Q: The target is an antibiotic biosynthesis monooxygenase family protein from Nocardiopsis: MLTLIITFTVTGDPDAFVEAQSAVIAHASGFPGFGGSQLHRSLTDPNTYVEVVEWADADAHRAAVADPDFRLRLGEMARHVTASSDRFEPIGAH

The starting binder is a nanobody: DVQLQESGGGLVQAGGSLRLSCAASGSILSLFYLGWWRQAPGKEREFVARILDSGDTYLADSVKGRFTISIDSAENTLALQMNRLKPEDTAVYYCFAIDELFYWGQGTQVTVSS

Computed backbone of the complex, before any changes:
Amino acid sequence: MLTLIITFTVTGDPDAFVEAQSAVIAHASGFPGFGGSQLHRSLTDPNTYVEVVEWADADAHRAAVADPDFRLRLGEMARHVTASSDRFEPIGAH
Amino acid sequence: DVQLQESGGGLVQAGGSLRLSCAASGSILSLFYLGWWRQAPGKEREFVARILDSGDTYLADSVKGRFTISIDSAENTLALQMNRLKPEDTAVYYCFAIDELFYWGQGTQVTVSS
Repeated sequence: MLTLIITFTVTGDPDAFVEAQSAVIAHASGFPGFGGSQLHRSLTDPNTYVEVVEWADADAHRAAVADPDFRLRLGEMARHVTASSDRFEPIGAH
Repeated sequence: DVQLQESGGGLVQAGGSLRLSCAASGSILSLFYLGWWRQAPGKEREFVARILDSGDTYLADSVKGRFTISIDSAENTLALQMNRLKPEDTAVYYCFAIDELFYWGQGTQVTVSS
């Protein structure tokens, strides 16, 4: 299990970002090994969002990002936000 | 993972030119999305330009016609040619890339004096 955690800071219209991000996730959900996504909006800064995305493994994620249509959607979303991200593995469950 | 390092910033008079470079760890041609953002004092980070692995480019309206984004495959760098610089272009300029993650450089200062 590979977990991606992405922090977004919207630099323009938040609705345009959310729509673009939704299109990315809808496309991602068609790839082998996609494990779901949860987008969160900060309660204290309306321009800050955090997304937690699950992939079966790093190979599944890499294969999805290699797809030209996925890349196009990522690039379109990226015009609306600054983003930082990292990869995590789960180490605890409740 | 990809590390990005900017260079070429400095002090220049209005109307002048600067060329920024961004070096990547590994081949820059393996990155499908490369771009520049900037942040002026007291302002949020602002999109400047991006180039895709297809060669397609897009520039913000505020810099269109003055800035050019390109990949220098011989030098393995992303470049931003900045012409007809204005005091409003004063900012820290950040290199940005997308691959499996979102990657940022540390930034290079550009100061345009009137």

How does it sit on the target?

A: With each chain numbered sequentially, not by an antibody scheme, the binder's CDR3 lays Leu101 and Phe102 along a target strand, while its Glu100 pairs with target Arg62 and Arg87. Framework residues Trp37, Arg45 and Trp104 meet the same strand around target Thr82. Phe32 and Tyr33 of CDR1, with Asp53 and Tyr58 of CDR2, face the target helix bearing Arg71 and Arg79. All structures and binding effects here come from computation, not measurement.

Q: Compare the D99L/F102Q mutant with the starting design: which is predicted to bind more tightly?

A: The starting design, by far. Its Phe102 rests against target Ile6 and Ala83 and makes a backbone hydrogen bond to Ser85, while its Asp99 only grazes target Val65. The mutant cannot be placed reliably. Polar glutamine probably suits that nonpolar patch poorly, but either substitution could contribute.

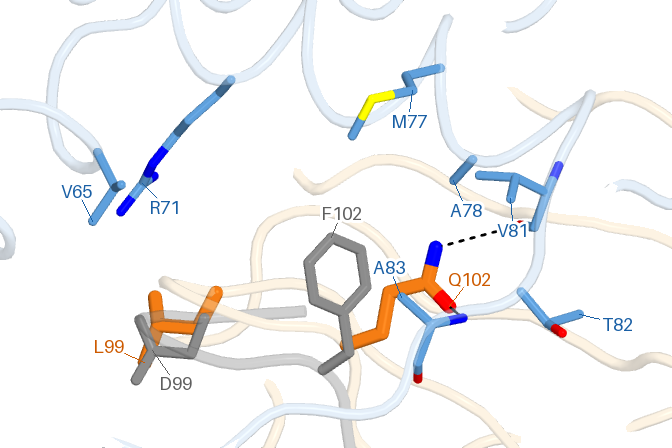
D99L/F102Q near target Val65, Met77 and Ala83, with old side chains gray, new ones orange and target residues blue. Dashes in these pictures mark polar contacts in a single prediction; some don't hold up in repeat predictions, and the text doesn't count them.

Q: Does F32A weaken or strengthen the modelled association?

A: It weakens it. The binder's Phe32 lies against target Arg71 and Leu74, and with alanine no dependable pose emerges. A methyl group is presumably too small to cover the leucine and the arginine's hydrocarbon stem.

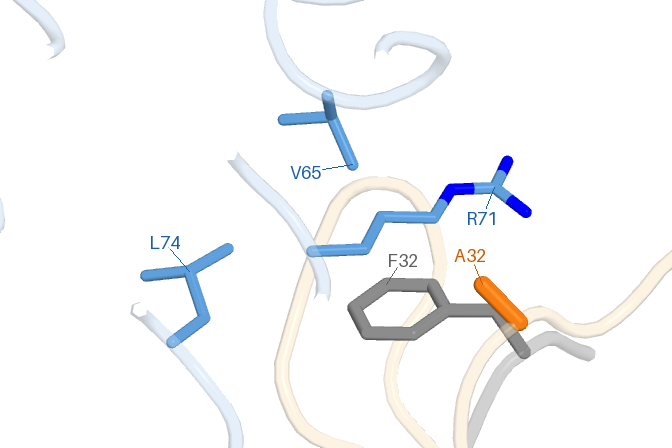
F32A beside target Val65, Arg71 and Leu74.

Q: Is predicted binding lower or higher after Y58D/D99S?

A: Higher, so this mutant becomes the working design. In CDR2, Tyr58 leans on target Arg79, whereas Asp58 forms a salt bridge with it. In CDR3, Ser99 skims target Val65 just as aspartate does. The new charge pair is a plausible reason, though the two substitutions are not separated.

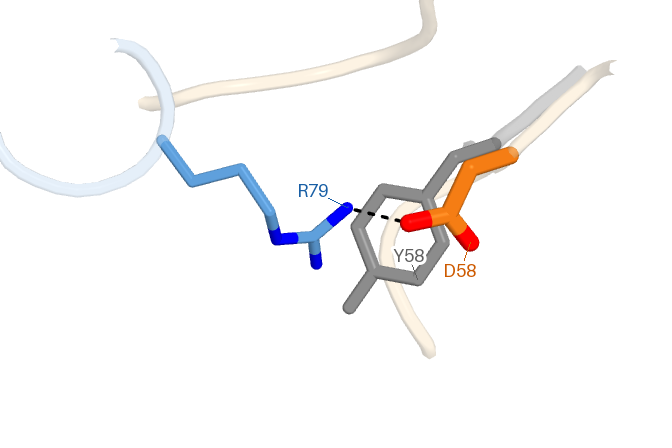
Y58D with target Arg79.

Q: Would L101F be expected to make this a weaker binder?

A: Yes, weaker. The binder's Leu101 lies over target Ser85, Asp86 and Arg87, but phenylalanine meets target Ile6 and Phe8 instead. Although nearby nonpolar contacts appear, binder Trp37 loses target Val81 and Thr82. The ring seems to find a different niche at the expense of the fit along the strand.

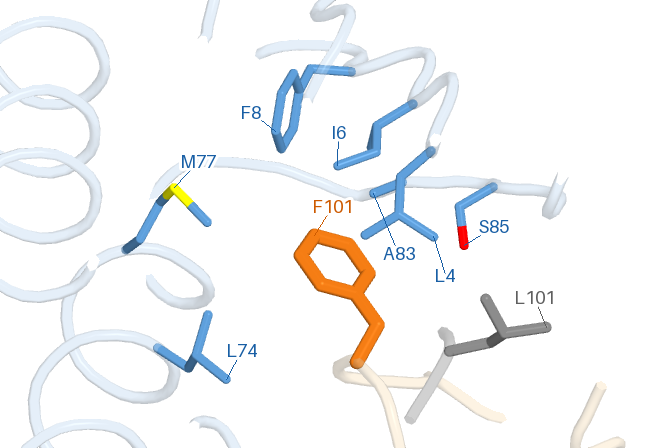
L101F among target Leu4, Ile6, Phe8 and Ser85.

Q: Which is predicted to hold the target more tightly, the Y33K mutant or the working design?

A: The working design, by a wide margin. Tyrosine and lysine at this CDR1 position both touch target Gly75, but the mutant loses the bridge from binder Asp58 to target Arg79, and binder Trp37 leaves target Thr11 and Val81. A positive charge may be unwelcome beside this arginine-bearing helix.

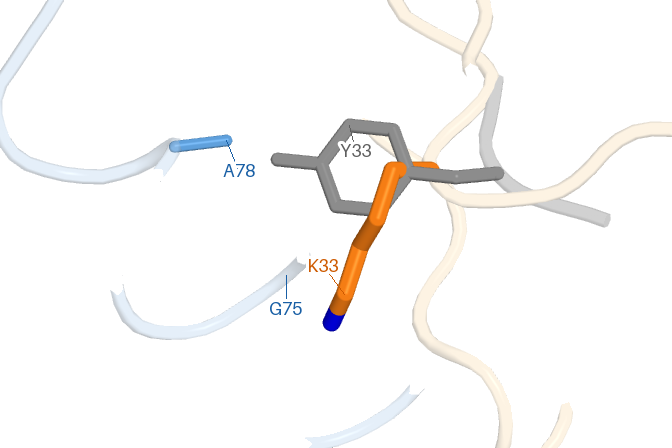
Y33K opposite target Gly75 and Ala78.

Q: Does L101H weaken or strengthen the computed association?

A: It weakens it. Histidine touches and hydrogen-bonds to target Arg87 but gives up leucine's contacts with Ser85 and Asp86. Binder Glu100 also loses its bridge to that arginine, and binder Arg50 comes close to the like-charged target Arg79. As with phenylalanine, poorer coverage of the strand may be the cost.

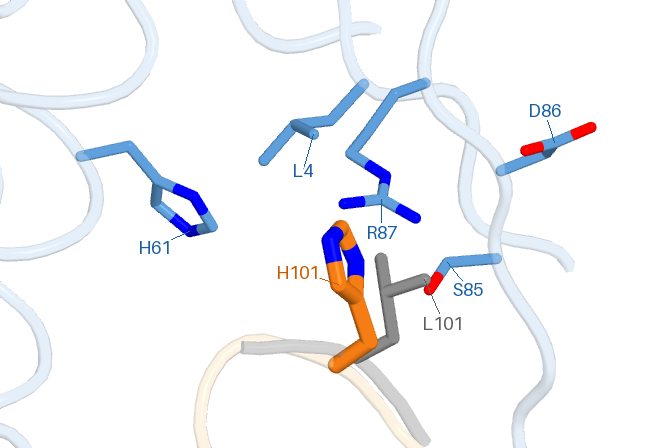
L101H alongside target Ser85, Asp86 and Arg87.

Q: Is modelled binding lower or higher after E100Q?

A: Neither; it is essentially the same, and the working design keeps Glu100. Glutamine still lies against target Arg62 but forms no salt bridge with it or with Arg87. Those bridges apparently add little net benefit, perhaps because pairing charges means stripping water from them.

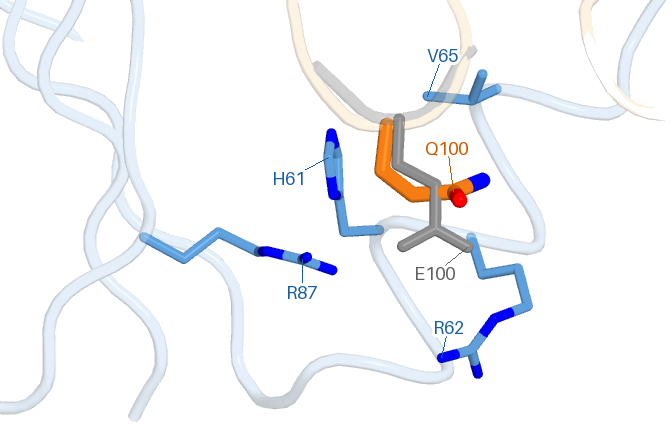
E100Q near target His61, Arg62 and Arg87.

Q: Is R50H/D58Q predicted to give a weaker binder?

A: Yes, much weaker. Gln58 lacks aspartate's salt bridge to target Arg79, and neither arginine nor histidine at position 50, also in CDR2, keeps a lasting target contact. New nonpolar contacts from binder Ile98 and Phe102 do not compensate. This fits a useful role for the bridge, though R50H could matter indirectly.

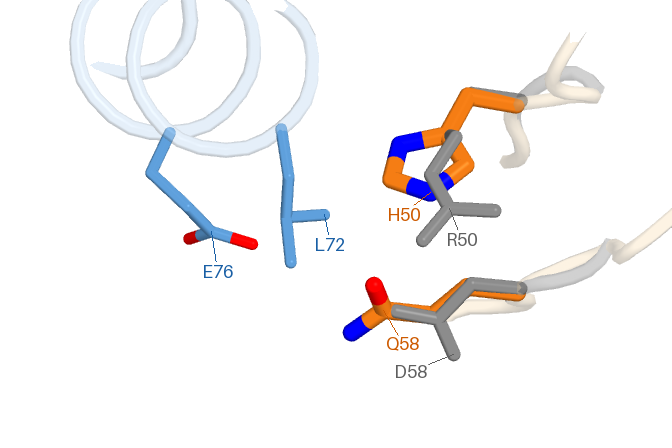
R50H/D58Q with target Leu72 and Glu76, the old binder overlaid on the new pose.

Q: Between the F32Y mutant and the working design, which has the tighter predicted binding?

A: The working design. Tyrosine keeps target Arg71, adding a backbone hydrogen bond, but exchanges Leu74 for Val65 and Ala66. The pose shifts, and binder Trp37 loses target Thr11, Val81 and Thr82. Accommodating the hydroxyl may pull the framework out of place.

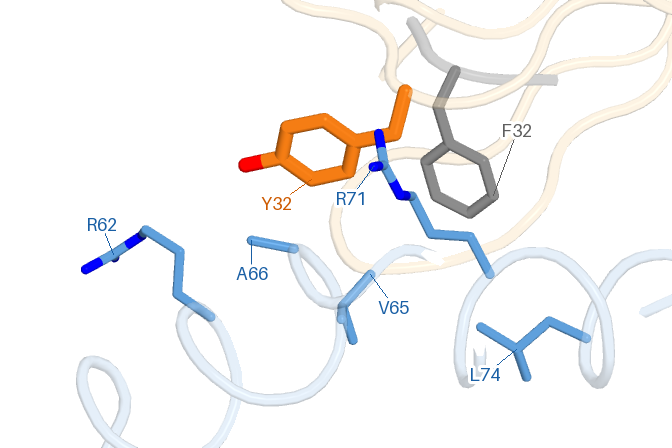
F32Y among target Val65, Ala66, Arg71 and Leu74.

Q: Does F32D/E100A strengthen or weaken the expected association?

A: It weakens it greatly, leaving no trustworthy pose. Aspartate puts a charge where the binder's ring covers target Arg71 and Leu74, and alanine removes the side chain reaching target Arg62 and Arg87. F32A suggests that losing the ring matters, but each substitution's share is unknown.

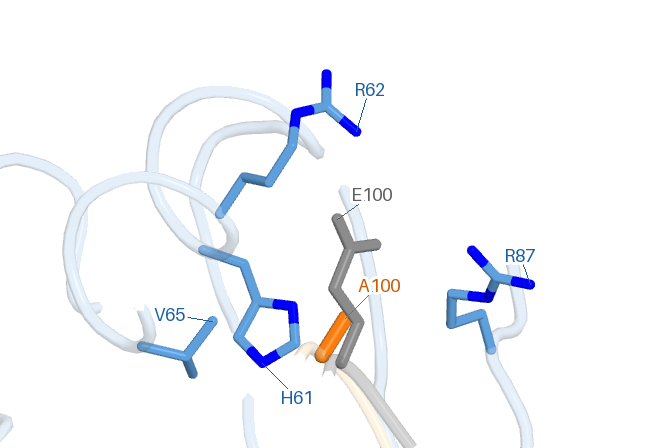
E100A with target Arg62, Val65 and Arg87.

Q: After L31F, is computed binding lower or higher?

A: Higher, and Phe31 joins the working design. Neither leucine nor phenylalanine at this CDR1 position touches the target consistently, so the contacts do not explain the gain. An effect on the loop that carries binder Phe32 is one possibility.

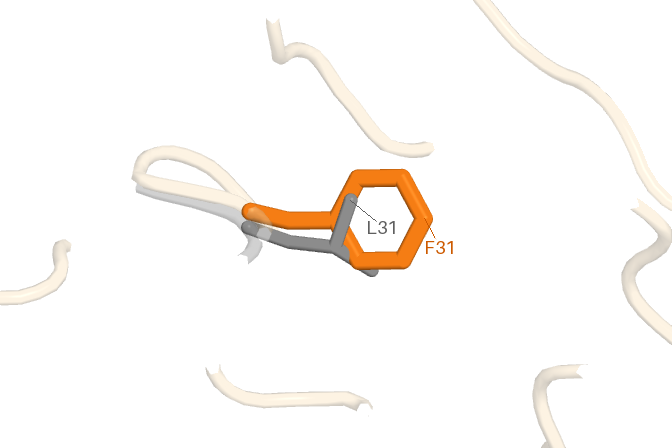
L31F, with no target residue close enough to draw.

Q: Would F32L/S99D make the binder weaker in the predictions?

A: Yes, far weaker. Binder Phe32 now spans target Val65, Arg71 and Leu74, whereas leucine reaches only Arg71. Binder position 99 still just brushes Val65, and Glu100 gains a backbone hydrogen bond to target His61. Reduced nonpolar coverage, the restored negative charge, or both could be responsible.

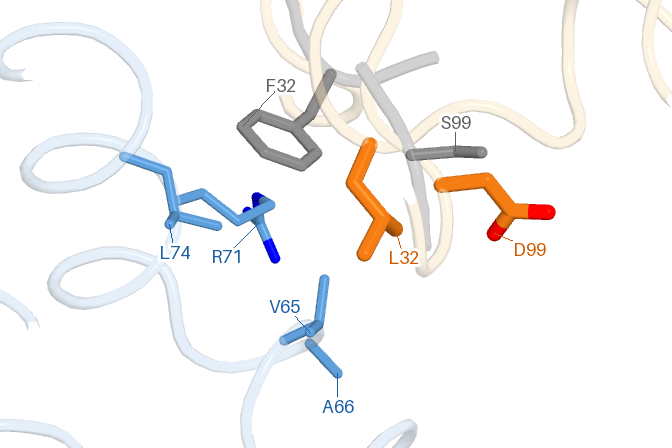
F32L/S99D near target Val65, Arg71 and Leu74.

Q: Compare E100W with the working design: which is modelled as the tighter binder?

A: The working design, by a long way. Tryptophan contacts target Arg62 and Arg87 without the salt bridges. Binder Leu101 loses target Ser85 and Asp86, and binder Phe47 loses target Arg79. Since neutral glutamine is tolerated here, bulk is a likelier problem than lost charge.

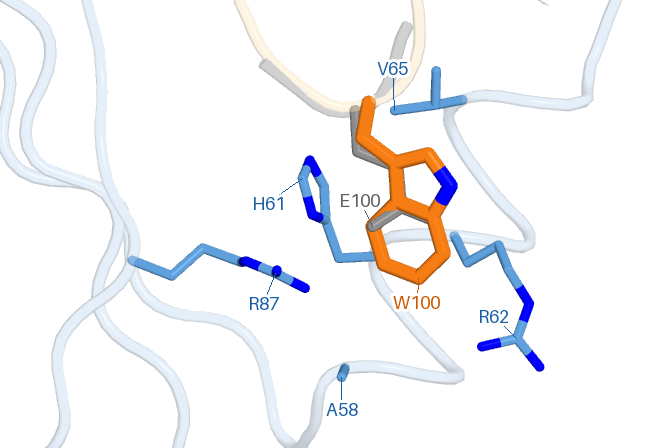
E100W beside target His61, Arg62 and Arg87.

Q: Does S99V/F102Y weaken or strengthen the predicted association?

A: It weakens it sharply. Binder Val99, like serine, hardly reaches target Val65. Tyr102 retains target Ile6, Ala83 and the backbone hydrogen bond to Ser85, though it no longer nestles against that serine. Such small differences do not explain the drop well; burying a hydroxyl in a nonpolar patch might contribute.

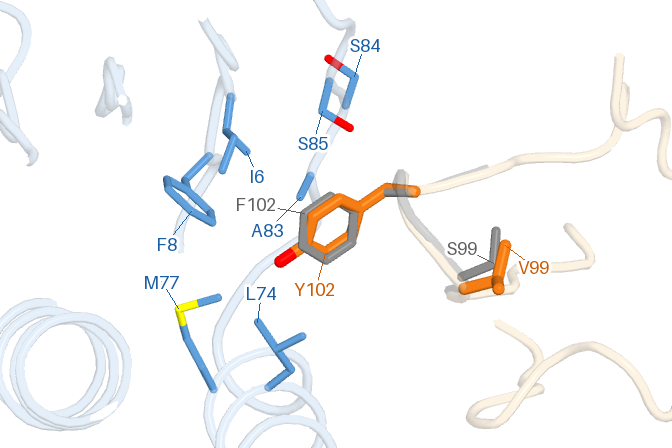
S99V/F102Y with target Ile6, Met77, Ala83 and Ser85.

Q: Is expected binding lower or higher with E100K/L101F?

A: Much lower, and the mutant has no reliable placement. Lysine brings a positive charge to where binder Glu100 pairs with target Arg62 and Arg87, which could repel. L101F, already unfavorable alone, also replaces the leucine that covers target Ser85 through Arg87.

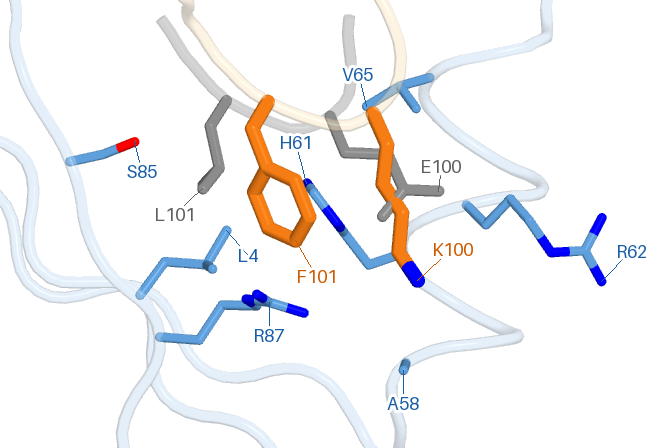
E100K/L101F near target Arg62, Ser85 and Arg87.

Q: Does Y33R/D58K give a weaker binder, as computed?

A: Yes, a far weaker one. Binder Arg33 keeps tyrosine's contact with target Gly75 but not Ala78, and Lys58 turns the salt bridge with target Arg79 into a meeting of like charges. Binder Asp1 gains a bridge to target Arg87, but Phe32 and Phe47 of the binder lose contacts. Added positive charge again seems ill suited to this helix.

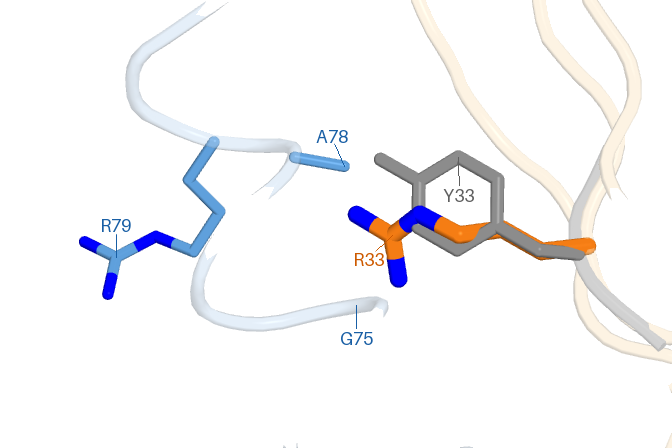
Y33R facing target Gly75, Ala78 and Arg79.

Q: Which is predicted to bind more tightly, the F96I mutant or the working design?

A: The mutant, which becomes the working design. Phe96, at the base of CDR3, only grazes target Ala78 and Ala83, and isoleucine makes no persistent contact. Elsewhere, binder Arg45 gains hydrogen bonds to target Thr9 and Thr82, while binder Trp104 loses its bond to the target Ala83 backbone and Phe32 leaves target Val65. The smaller side chain may let the framework settle differently.

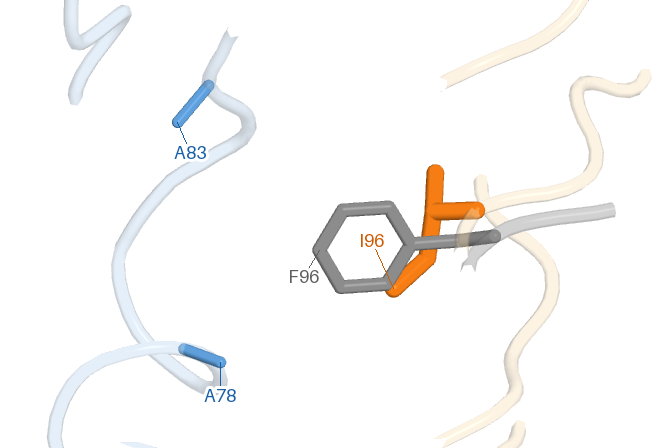
F96I with target Ala78 and Ala83.

Q: Does F102E weaken or strengthen the modelled association?

A: It weakens it severely. Binder Phe102 sits among target Ile6, Met77, Ala83 and Ser84, with its backbone bonded to Ser85, and glutamate yields no credible pose. This largely nonpolar site probably needs the ring and offers a buried charge little compensation.

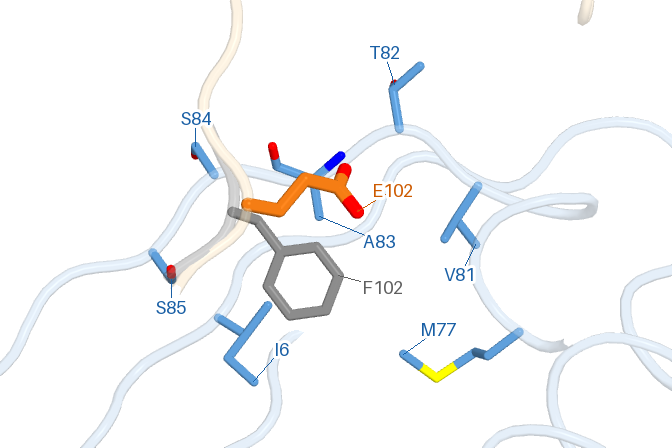
F102E overlaid on the earlier design's pose, with target Ile6, Met77, Ala83 and Ser85.

Q: Which design is best overall?

A: The one carrying L31F/Y58D/F96I/D99S, which has a confidently modelled interface and is predicted to bind far better than the start: DVQLQESGGGLVQAGGSLRLSCAASGSILSFFYLGWWRQAPGKEREFVARILDSGDTDLADSVKGRFTISIDSAENTLALQMNRLKPEDTAVYYCIAISELFYWGQGTQVTVSS

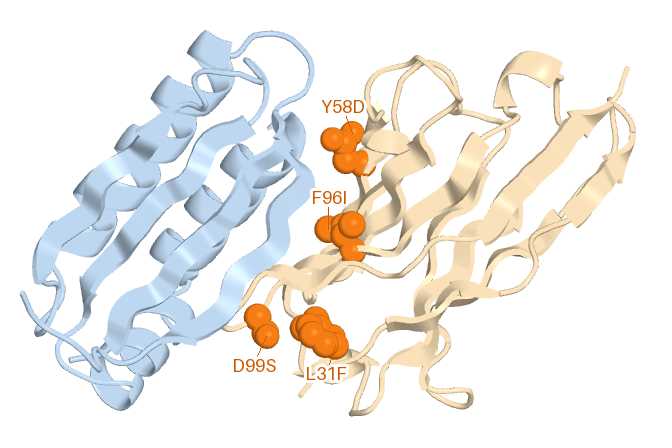
The whole final complex, with the target pale blue, the binder pale orange and side chains that differ from the start as orange spheres.

Q: What does this target want from a binder?

A: The predictions favor nonpolar anchors of particular shapes: binder Phe102 against target Ile6, Met77 and Ala83, binder Leu101 along the strand from Ser85 to Arg87, and binder Phe32 over target Arg71 and Leu74. Along the helix, they favor tyrosine at binder position 33 and, judging from paired substitutions, aspartate at 58 opposite target Arg79. Position 100 accepts glutamate or glutamine, and Phe31 and Ile96 help without steady contacts of their own.

They disfavor added positive charge facing the target's arginines, small or polar replacements for the anchors, and bulky rings at binder positions 100 and 101. New local contacts also appear to be a poor trade when they draw framework Trp37 away from target Val81 and Thr82.